The binder covers a helix on the target, UPF0250 protein M301_2609 from Pseudomonadota, along with the neighboring loops and strand residues. The binder itself is a nanobody of 117 residues, numbered sequentially along the chain.

Target sequence: MADIEPHTAPPLIDFPTDFPIKVMGNTESQFPETVILLIQTIVPTFNPENIESRISSSGKYTSLTCTVRVESQVQLDDIYRLISAHPLVKFAL

Starting binder: EVQLVESGGGLVQPGRSLTLSCAASGFTLSGAYAGWYRQAPGKQRELVAAIVGSMINYADSVKGRFTISRDNAKNSIYLQMNSLRPEDTALYYCAAYRYSGSTKFYWGQGTQVTVSS

Folding the sequences together gives this model.
Amino acid sequence: MADIEPHTAPPLIDFPTDFPIKVMGNTESQFPETVILLIQTIVPTFNPENIESRISSSGKYTSLTCTVRVESQVQLDDIYRLISAHPLVKFAL
Amino acid sequence: EVQLVESGGGLVQPGRSLTLSCAASGFTLSGAYAGWYRQAPGKQRELVAAIVGSMINYADSVKGRFTISRDNAKNSIYLQMNSLRPEDTALYYCAAYRYSGSTKFYWGQGTQVTVSS
Repeated sequence: MADIEPHTAPPLIDFPTDFPIKVMGNTESQFPETVILLIQTIVPTFNPENIESRISSSGKYTSLTCTVRVESQVQLDDIYRLISAHPLVKFAL
Repeated sequence: EVQLVESGGGLVQPGRSLTLSCAASGFTLSGAYAGWYRQAPGKQRELVAAIVGSMINYADSVKGRFTISRDNAKNSIYLQMNSLRPEDTALYYCAAYRYSGSTKFYWGQGTQVTVSS
């Protein structure tokens, strides 16, 4: 099945909202600790206990789902930009 | 068993300084997320300062007045608090996190800082 959005209107996100940011990195790295600090650079009120993790089937990668209270699209975009630029982050969704 | 033990709190006059210490046992602070949080009466717990490796983050309200540091040989973190104000009055907590297949955070019992004339 193709994953096609049926309409092109931008999604309406009512801010503020609790947004689940998924971040992937190497299992044996310090990326989880680093991601917490990076999010807190943009969102100082981020509660670090709002983190869930999963390890890939190969064990090589770990994903974190960080639920962040975001106030605007600009703030959300800034978080993704900061996280995605870090060398320990493989990608962010 | 992981323990984080804070010390160094007390009653001080505005403008004075304090150094808080947090010693960890059963948990290695080197490479971990480690930090200081505070909770004033009737308020939510808030980040004061955090360190991961060489990266440091401060709350805006304490930038330029407080300094976090880590001594890996003593497995401890510190908070040097200068130019204390009445609004810095709070219970100060040490917190630490290291990913080890879980997302468990560790918290100390807190040390009270009271800034009053």

All structures and binding changes here are computed predictions, and none has been confirmed by measurement.

At the start, binder Tyr33, Val52, Met55, Asn57 and Tyr97 lie along the target helix, between them covering its Glu33, Thr34, Ile36 and Leu37. Binder Tyr33 and Tyr37 hydrogen-bond to target Gln40, while CDR3 extends onto the adjacent strands and loop. Each mutant is made from the current lead, the best design so far.

I'm tempted to drop F105H from the panel. Would that mean missing a better binder? No, drop it; predicted binding declines sharply. Phe105 in CDR3 rests against target Ile36, Pro48 and Glu49, whereas the mutant has no reliable bound pose. The smaller, more polar histidine ring probably suits this largely nonpolar spot poorly.

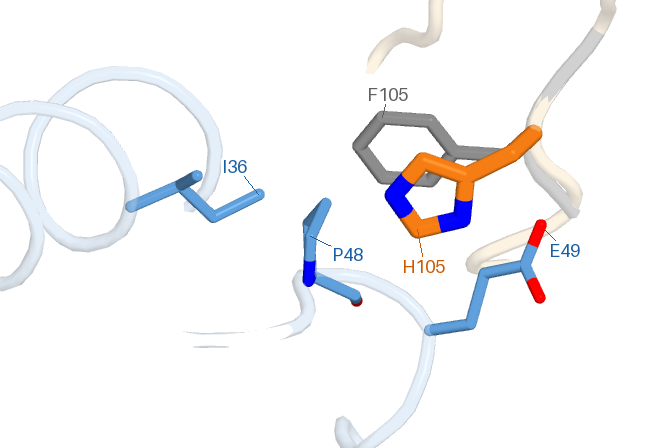
F105H laid onto the earlier pose near target Ile36, Pro48 and Glu49, with the old side chain gray, the new one orange and target residues blue. In every panel, a dashed line is a polar contact in that particular model; only those that persist from model to model count as bonds in the text.

How does M55L/Y99F compare with the current lead? It probably outperforms it, and both mutations carry forward. In CDR2, Leu55 keeps methionine's contact with target Leu37 but gives up Thr34. In CDR3, Phe99 sits against target Pro32, Ser53 and Thr62 as tyrosine did, retaining the backbone hydrogen bond to Glu33. Shedding the hydroxyl may make the ring easier to bury, but either mutation could be responsible.

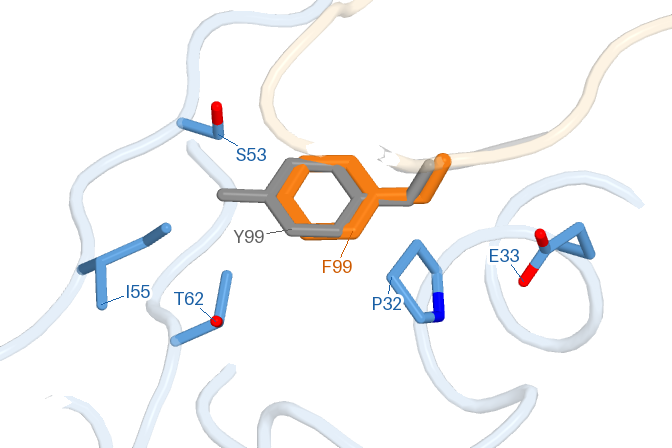
Y99F among target Pro32, Glu33, Ser53, Ile55 and Thr62.

Does F105N leave binding unchanged? No, predicted binding drops steeply. Binder Phe105 covers target Ile36 and Pro48 in the lead, and with asparagine the nanobody cannot be placed with confidence. As with histidine, losing nonpolar surface is the likely cause.

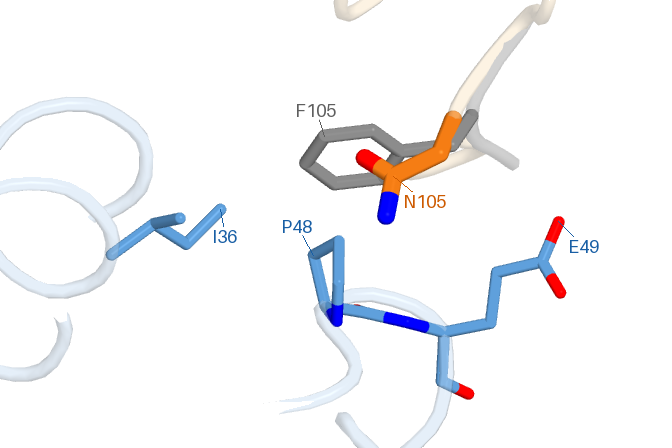
F105N overlaid on the earlier pose, beside target Ile36, Pro48 and Glu49.

Is L55K/F99T likely to make the binder stickier toward the target? No, it is predicted to be far less sticky, with no dependable pose. Lysine brings a charge to where binder Leu55 met target Leu37, and threonine removes the ring that lay against target Pro32, Ser53 and Thr62. Either could spoil the packing.

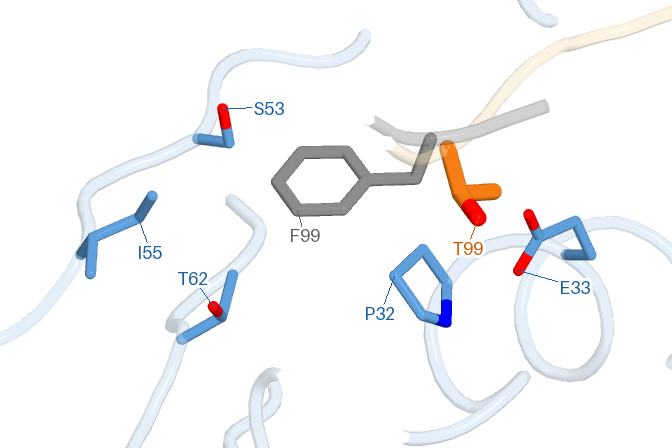
F99T on the earlier pose, near target Pro32, Ser53 and Thr62.

Does G31L/V52N retain, exceed or fall short of the lead's binding? It is computed to fall far short, and its placement is uncertain. In the lead, the backbone of Gly31 in CDR1 hydrogen-bonds to target Gln30, and Val52 in CDR2 nestles against target Glu33 and Leu37. Leucine may crowd the first site, or asparagine may be too polar for the second.

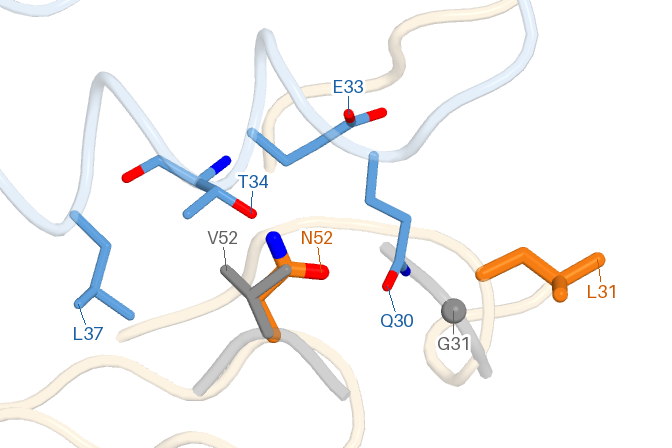
G31L/V52N on the earlier pose, with target Gln30, Glu33, Thr34 and Leu37.

Would dropping T103I mean missing a better binder? No, predicted binding declines. Thr103 in CDR3 touches target Ile51 and Glu52 and hydrogen-bonds to the Ile51 backbone. Isoleucine keeps only the packing against Ile51, and binder Trp107 also loses contact with target Pro48. This stretch of the target seems to prefer a hydrogen-bonding partner.

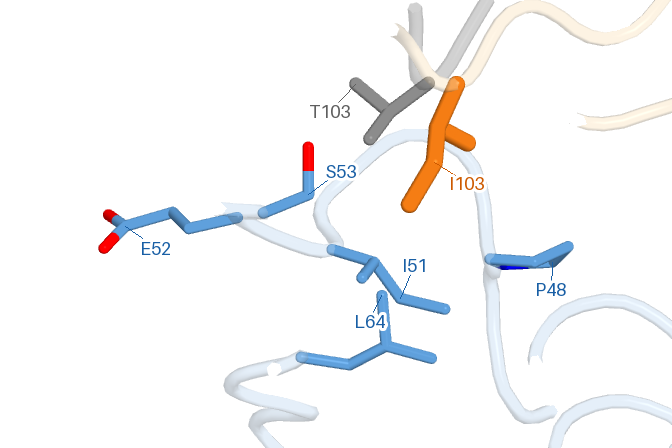
T103I beside target Pro48, Ile51, Glu52 and Ser53.

How does F99I fare against the current lead? It is expected to underperform badly, and no trustworthy pose emerges. Isoleucine is still hydrophobic, so the flat ring of binder Phe99 is probably what suits the surface formed by target Pro32, Ser53 and Thr62.

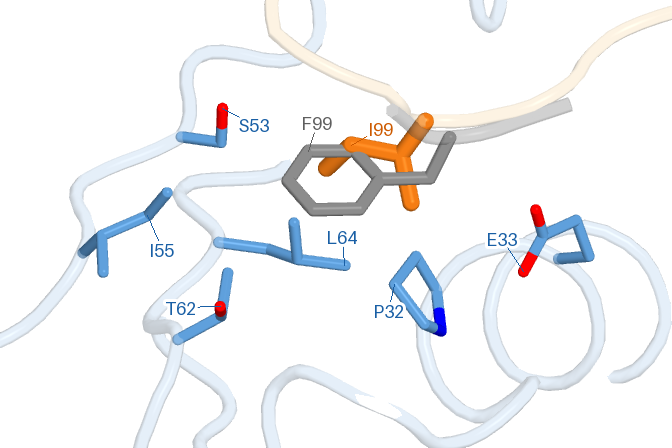
F99I with target Pro32, Ser53, Ile55 and Thr62.

Is binding the same after L55H/T103L? No, it goes far down in the prediction, leaving the new contacts uncertain. Histidine puts a polar ring where binder Leu55 met target Leu37, and leucine cannot reproduce the hydrogen bond from binder Thr103 to target Ile51. Both may contribute.

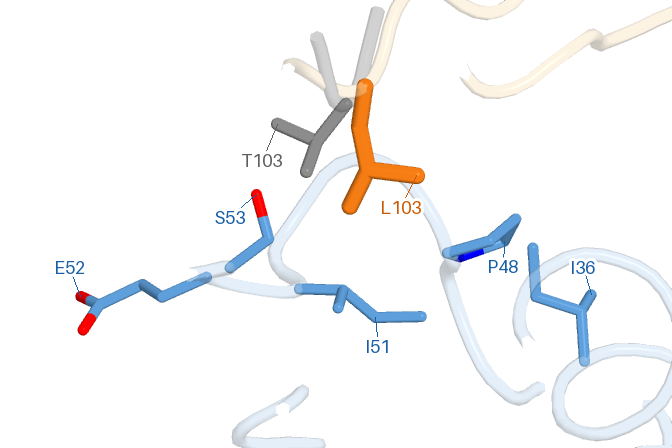
T103L near target Ile51, Glu52 and Ser53.

Is V52Y/F105V likely to make the binder stickier? No, modelled binding is much weaker, without a convincing pose. Tyrosine may be too large for the space binder Val52 fills beside target Glu33 and Leu37, while valine may be too short to span target Ile36 and Pro48 as binder Phe105 does.

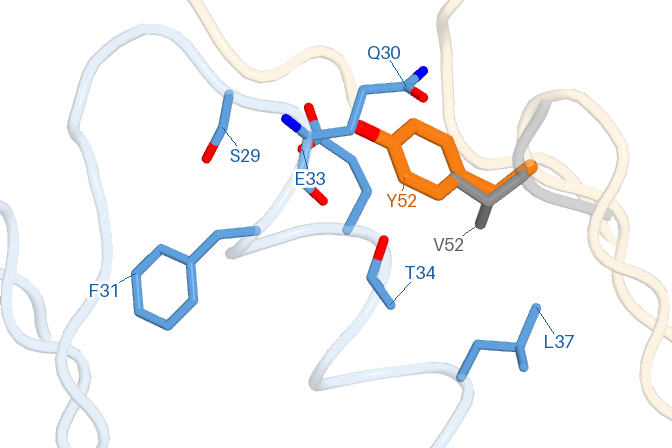
V52Y on the earlier pose, near target Glu33, Thr34 and Leu37.

Does G31R retain, exceed or fall short of the lead's binding? It is predicted to fall short. Binder Arg31 keeps glycine's backbone hydrogen bond to target Gln30 and gains nothing new, so the contacts do not explain the decline.

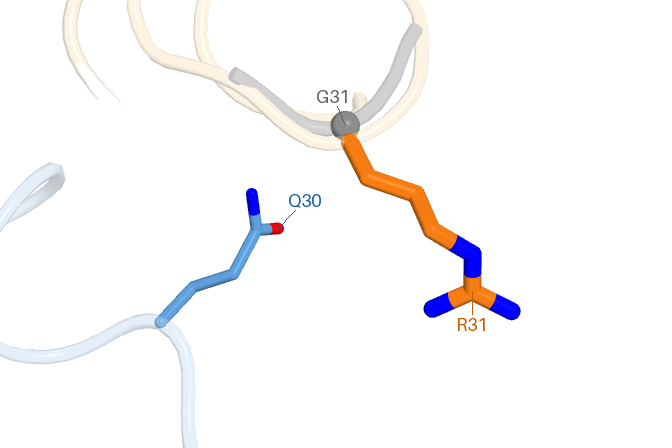
G31R next to target Gln30.

I'm tempted to drop S100L/T103N. Would I miss a better binder? Yes, keep it; it is predicted to bind better and becomes the current lead. Ser100 in CDR3 had no lasting contact, whereas leucine grazes target Thr27 and Glu28. Binder Asn103 trades threonine's contacts with target Ile51 and Glu52 for a hydrogen bond to Ser53.

Elsewhere, binder Tyr33 gains packing against target Gln40. Binder Leu47 and Asn57 lose hydrogen bonds to target Pro44 and Thr41, respectively, and binder Trp107 leaves target Pro48. With both mutations made together, neither can take the credit alone.

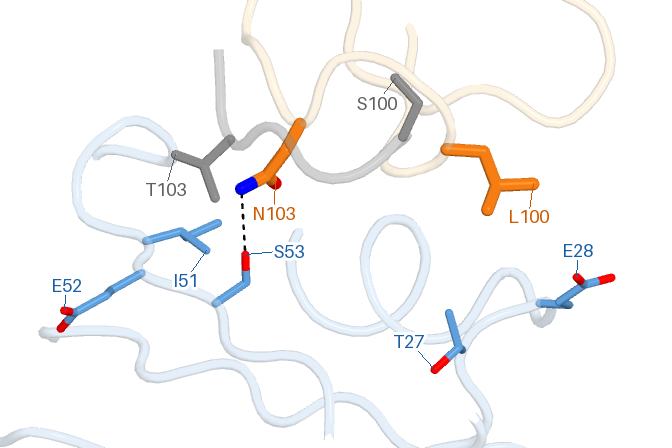
S100L/T103N with target Thr27, Glu28, Ile51, Glu52 and Ser53.

How does A32H/V52H affect the binder relative to the current lead? It probably underperforms by a wide margin, with no settled pose in the prediction. Ala32 in CDR1 only brushes target Gln30 and Glu33, while binder Val52 sits against target Glu33 and Leu37. The histidines may be too bulky or polar so close to the helix.

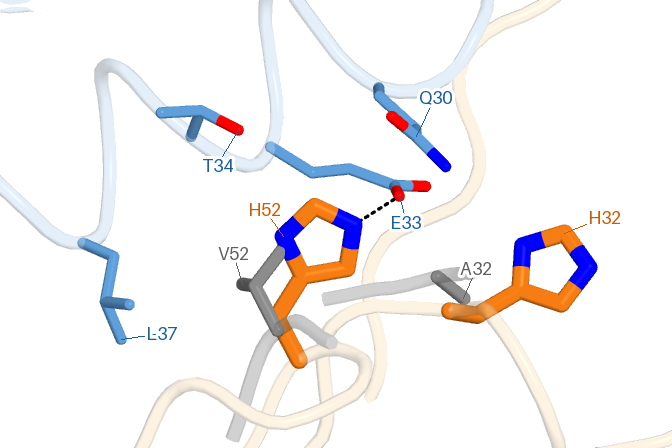
A32H/V52H beside target Gln30, Glu33, Thr34 and Leu37.

Does G53D leave binding unchanged? No, predicted binding goes up, and the mutation joins the lead. Gly53 in CDR2 had no consistent partner, and aspartate lightly touches target Gln30. A carboxylate could pair favorably with that amide, though so faint a contact hardly explains the gain.

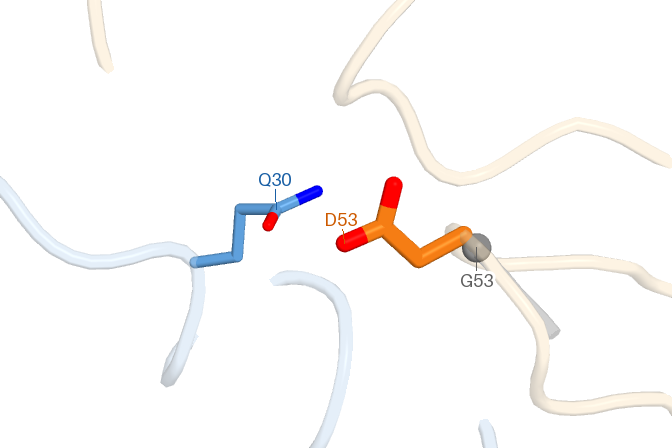
G53D next to target Gln30.

Is Y33N likely to make the binder stickier? No, it is expected to be far less sticky, and its pose is unresolved. Tyr33 in CDR1 lies across target Glu33, Ile36, Leu37 and Gln40 and hydrogen-bonds to the last. Asparagine probably lacks both the breadth and the reach for this role.

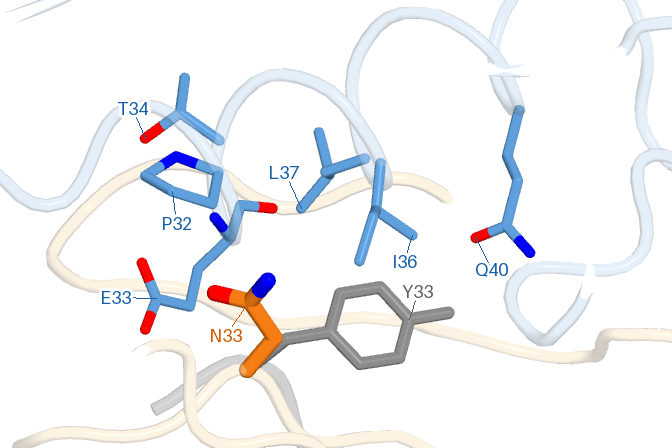
Y33N on the earlier pose, with target Glu33, Ile36, Leu37 and Gln40.

Does Y33K/L55Y retain, exceed or fall short of the lead's binding? It falls far short in the prediction and cannot be reliably positioned. Lysine might attract target Glu33, but it sacrifices the binder ring that covers the helix. Tyrosine may also fit against target Leu37 less well than binder Leu55 does.

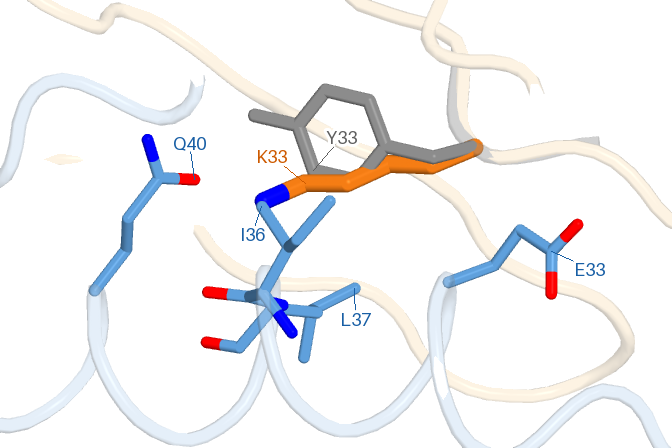
Y33K overlaid on the earlier pose, near target Glu33, Ile36, Leu37 and Gln40.

Would leaving out V52I/F99L mean missing a better binder? No, drop it; computed binding declines sharply. Binder Ile52 keeps target Glu33 and Leu37 but loses Thr34. Binder Leu99 holds on to target Pro32 and the backbone hydrogen bond to Glu33, yet no longer reaches Ser53, Ile55 or Thr62. Binder Tyr33 also loses packing against target Gln40, and a regained hydrogen bond from binder Asn57 to target Thr41 apparently cannot compensate.

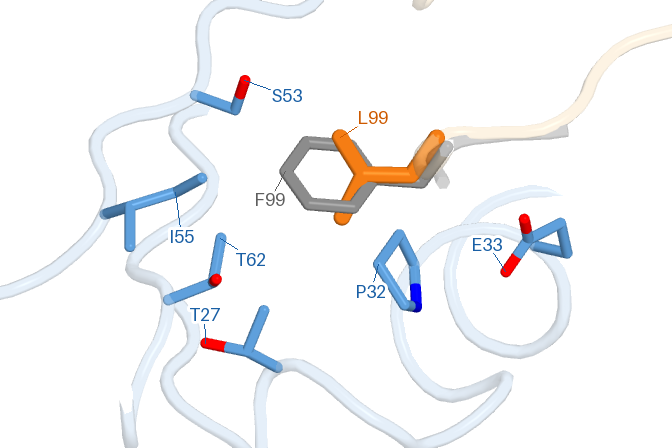
F99L among target Pro32, Glu33, Ser53, Ile55 and Thr62.

How does I56Y/F99Y compare with the current lead? It is predicted to underperform. Binder position 56 in CDR2 merely skims target Leu37 with either side chain. Binder Tyr99 keeps phenylalanine's contacts except target Ile55, hinting that a hydroxyl is unwelcome there, although the two mutations' effects cannot be separated.

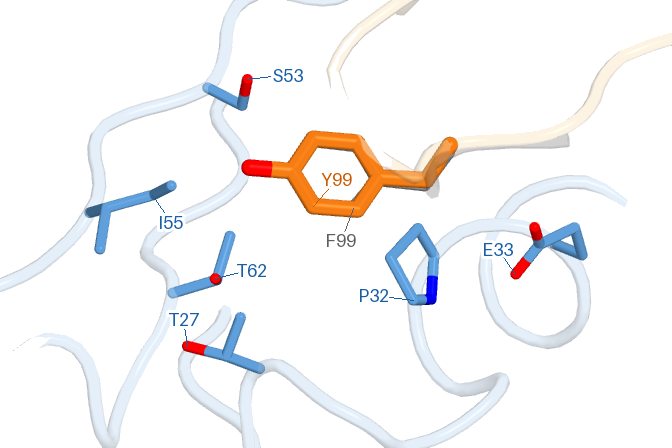
F99Y with target Pro32, Glu33, Ser53, Ile55 and Thr62.

Does V52A/I56V leave binding unchanged? No, modelled binding goes down a great deal. Binder Ala52 still meets target Glu33 and Leu37 but loses Thr34, and binder Gly31 loses its hydrogen bond to target Gln30. Binder Val56, like isoleucine, only grazes target Leu37. Looser packing against the helix is a plausible cause.

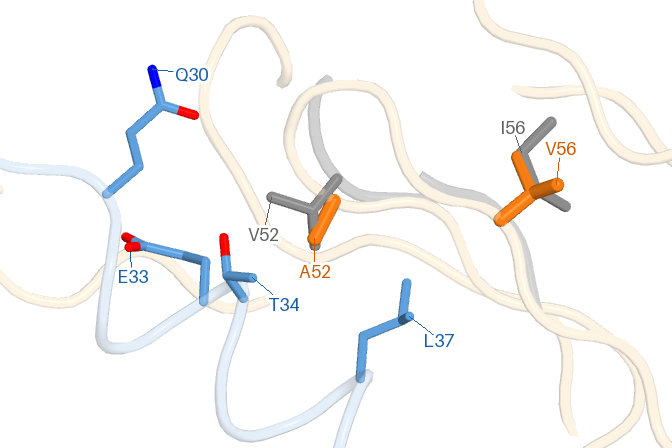
V52A/I56V near target Gln30, Glu33, Thr34 and Leu37.

The best design overall is G53D/M55L/Y99F/S100L/T103N, which is predicted to bind far better than the starting nanobody and has a confidently modelled interface.

Final binder: EVQLVESGGGLVQPGRSLTLSCAASGFTLSGAYAGWYRQAPGKQRELVAAIVDSLINYADSVKGRFTISRDNAKNSIYLQMNSLRPEDTALYYCAAYRFLGSNKFYWGQGTQVTVSS

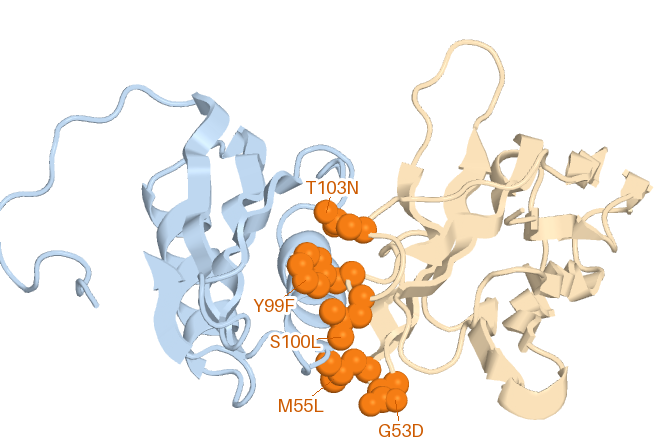
The final complex, with the target pale blue, the binder pale orange and side chains that differ from the start as orange spheres.

Against this target, the predictions favor aromatic rings at three binder positions. Tyr33 spans the helix and hydrogen-bonds to target Gln40, Phe99 bridges target Pro32 and the strand residues Ser53, Ile55 and Thr62, and Phe105 covers the target loop at Pro48 and Glu49. Binder Val52 and Leu55 supply modest nonpolar side chains around target Leu37, though their alternatives appear only in double mutants. Binder Tyr37, Leu47, Asn57, Tyr97 and Trp107 also make contacts, but their preferences are untested.

At the rim, the predictions favor binder Gly31 and Asp53, plus Leu100 paired with a small polar residue, Asn103, although its hydrogen bond to target Ser53 is not among the final contacts. They argue against replacing the three rings with aliphatic or small polar side chains, enlarging position 31, or making position 103 hydrophobic. More tentatively, they disfavor changing the size or polarity of position 52 and placing a charge or ring at position 55.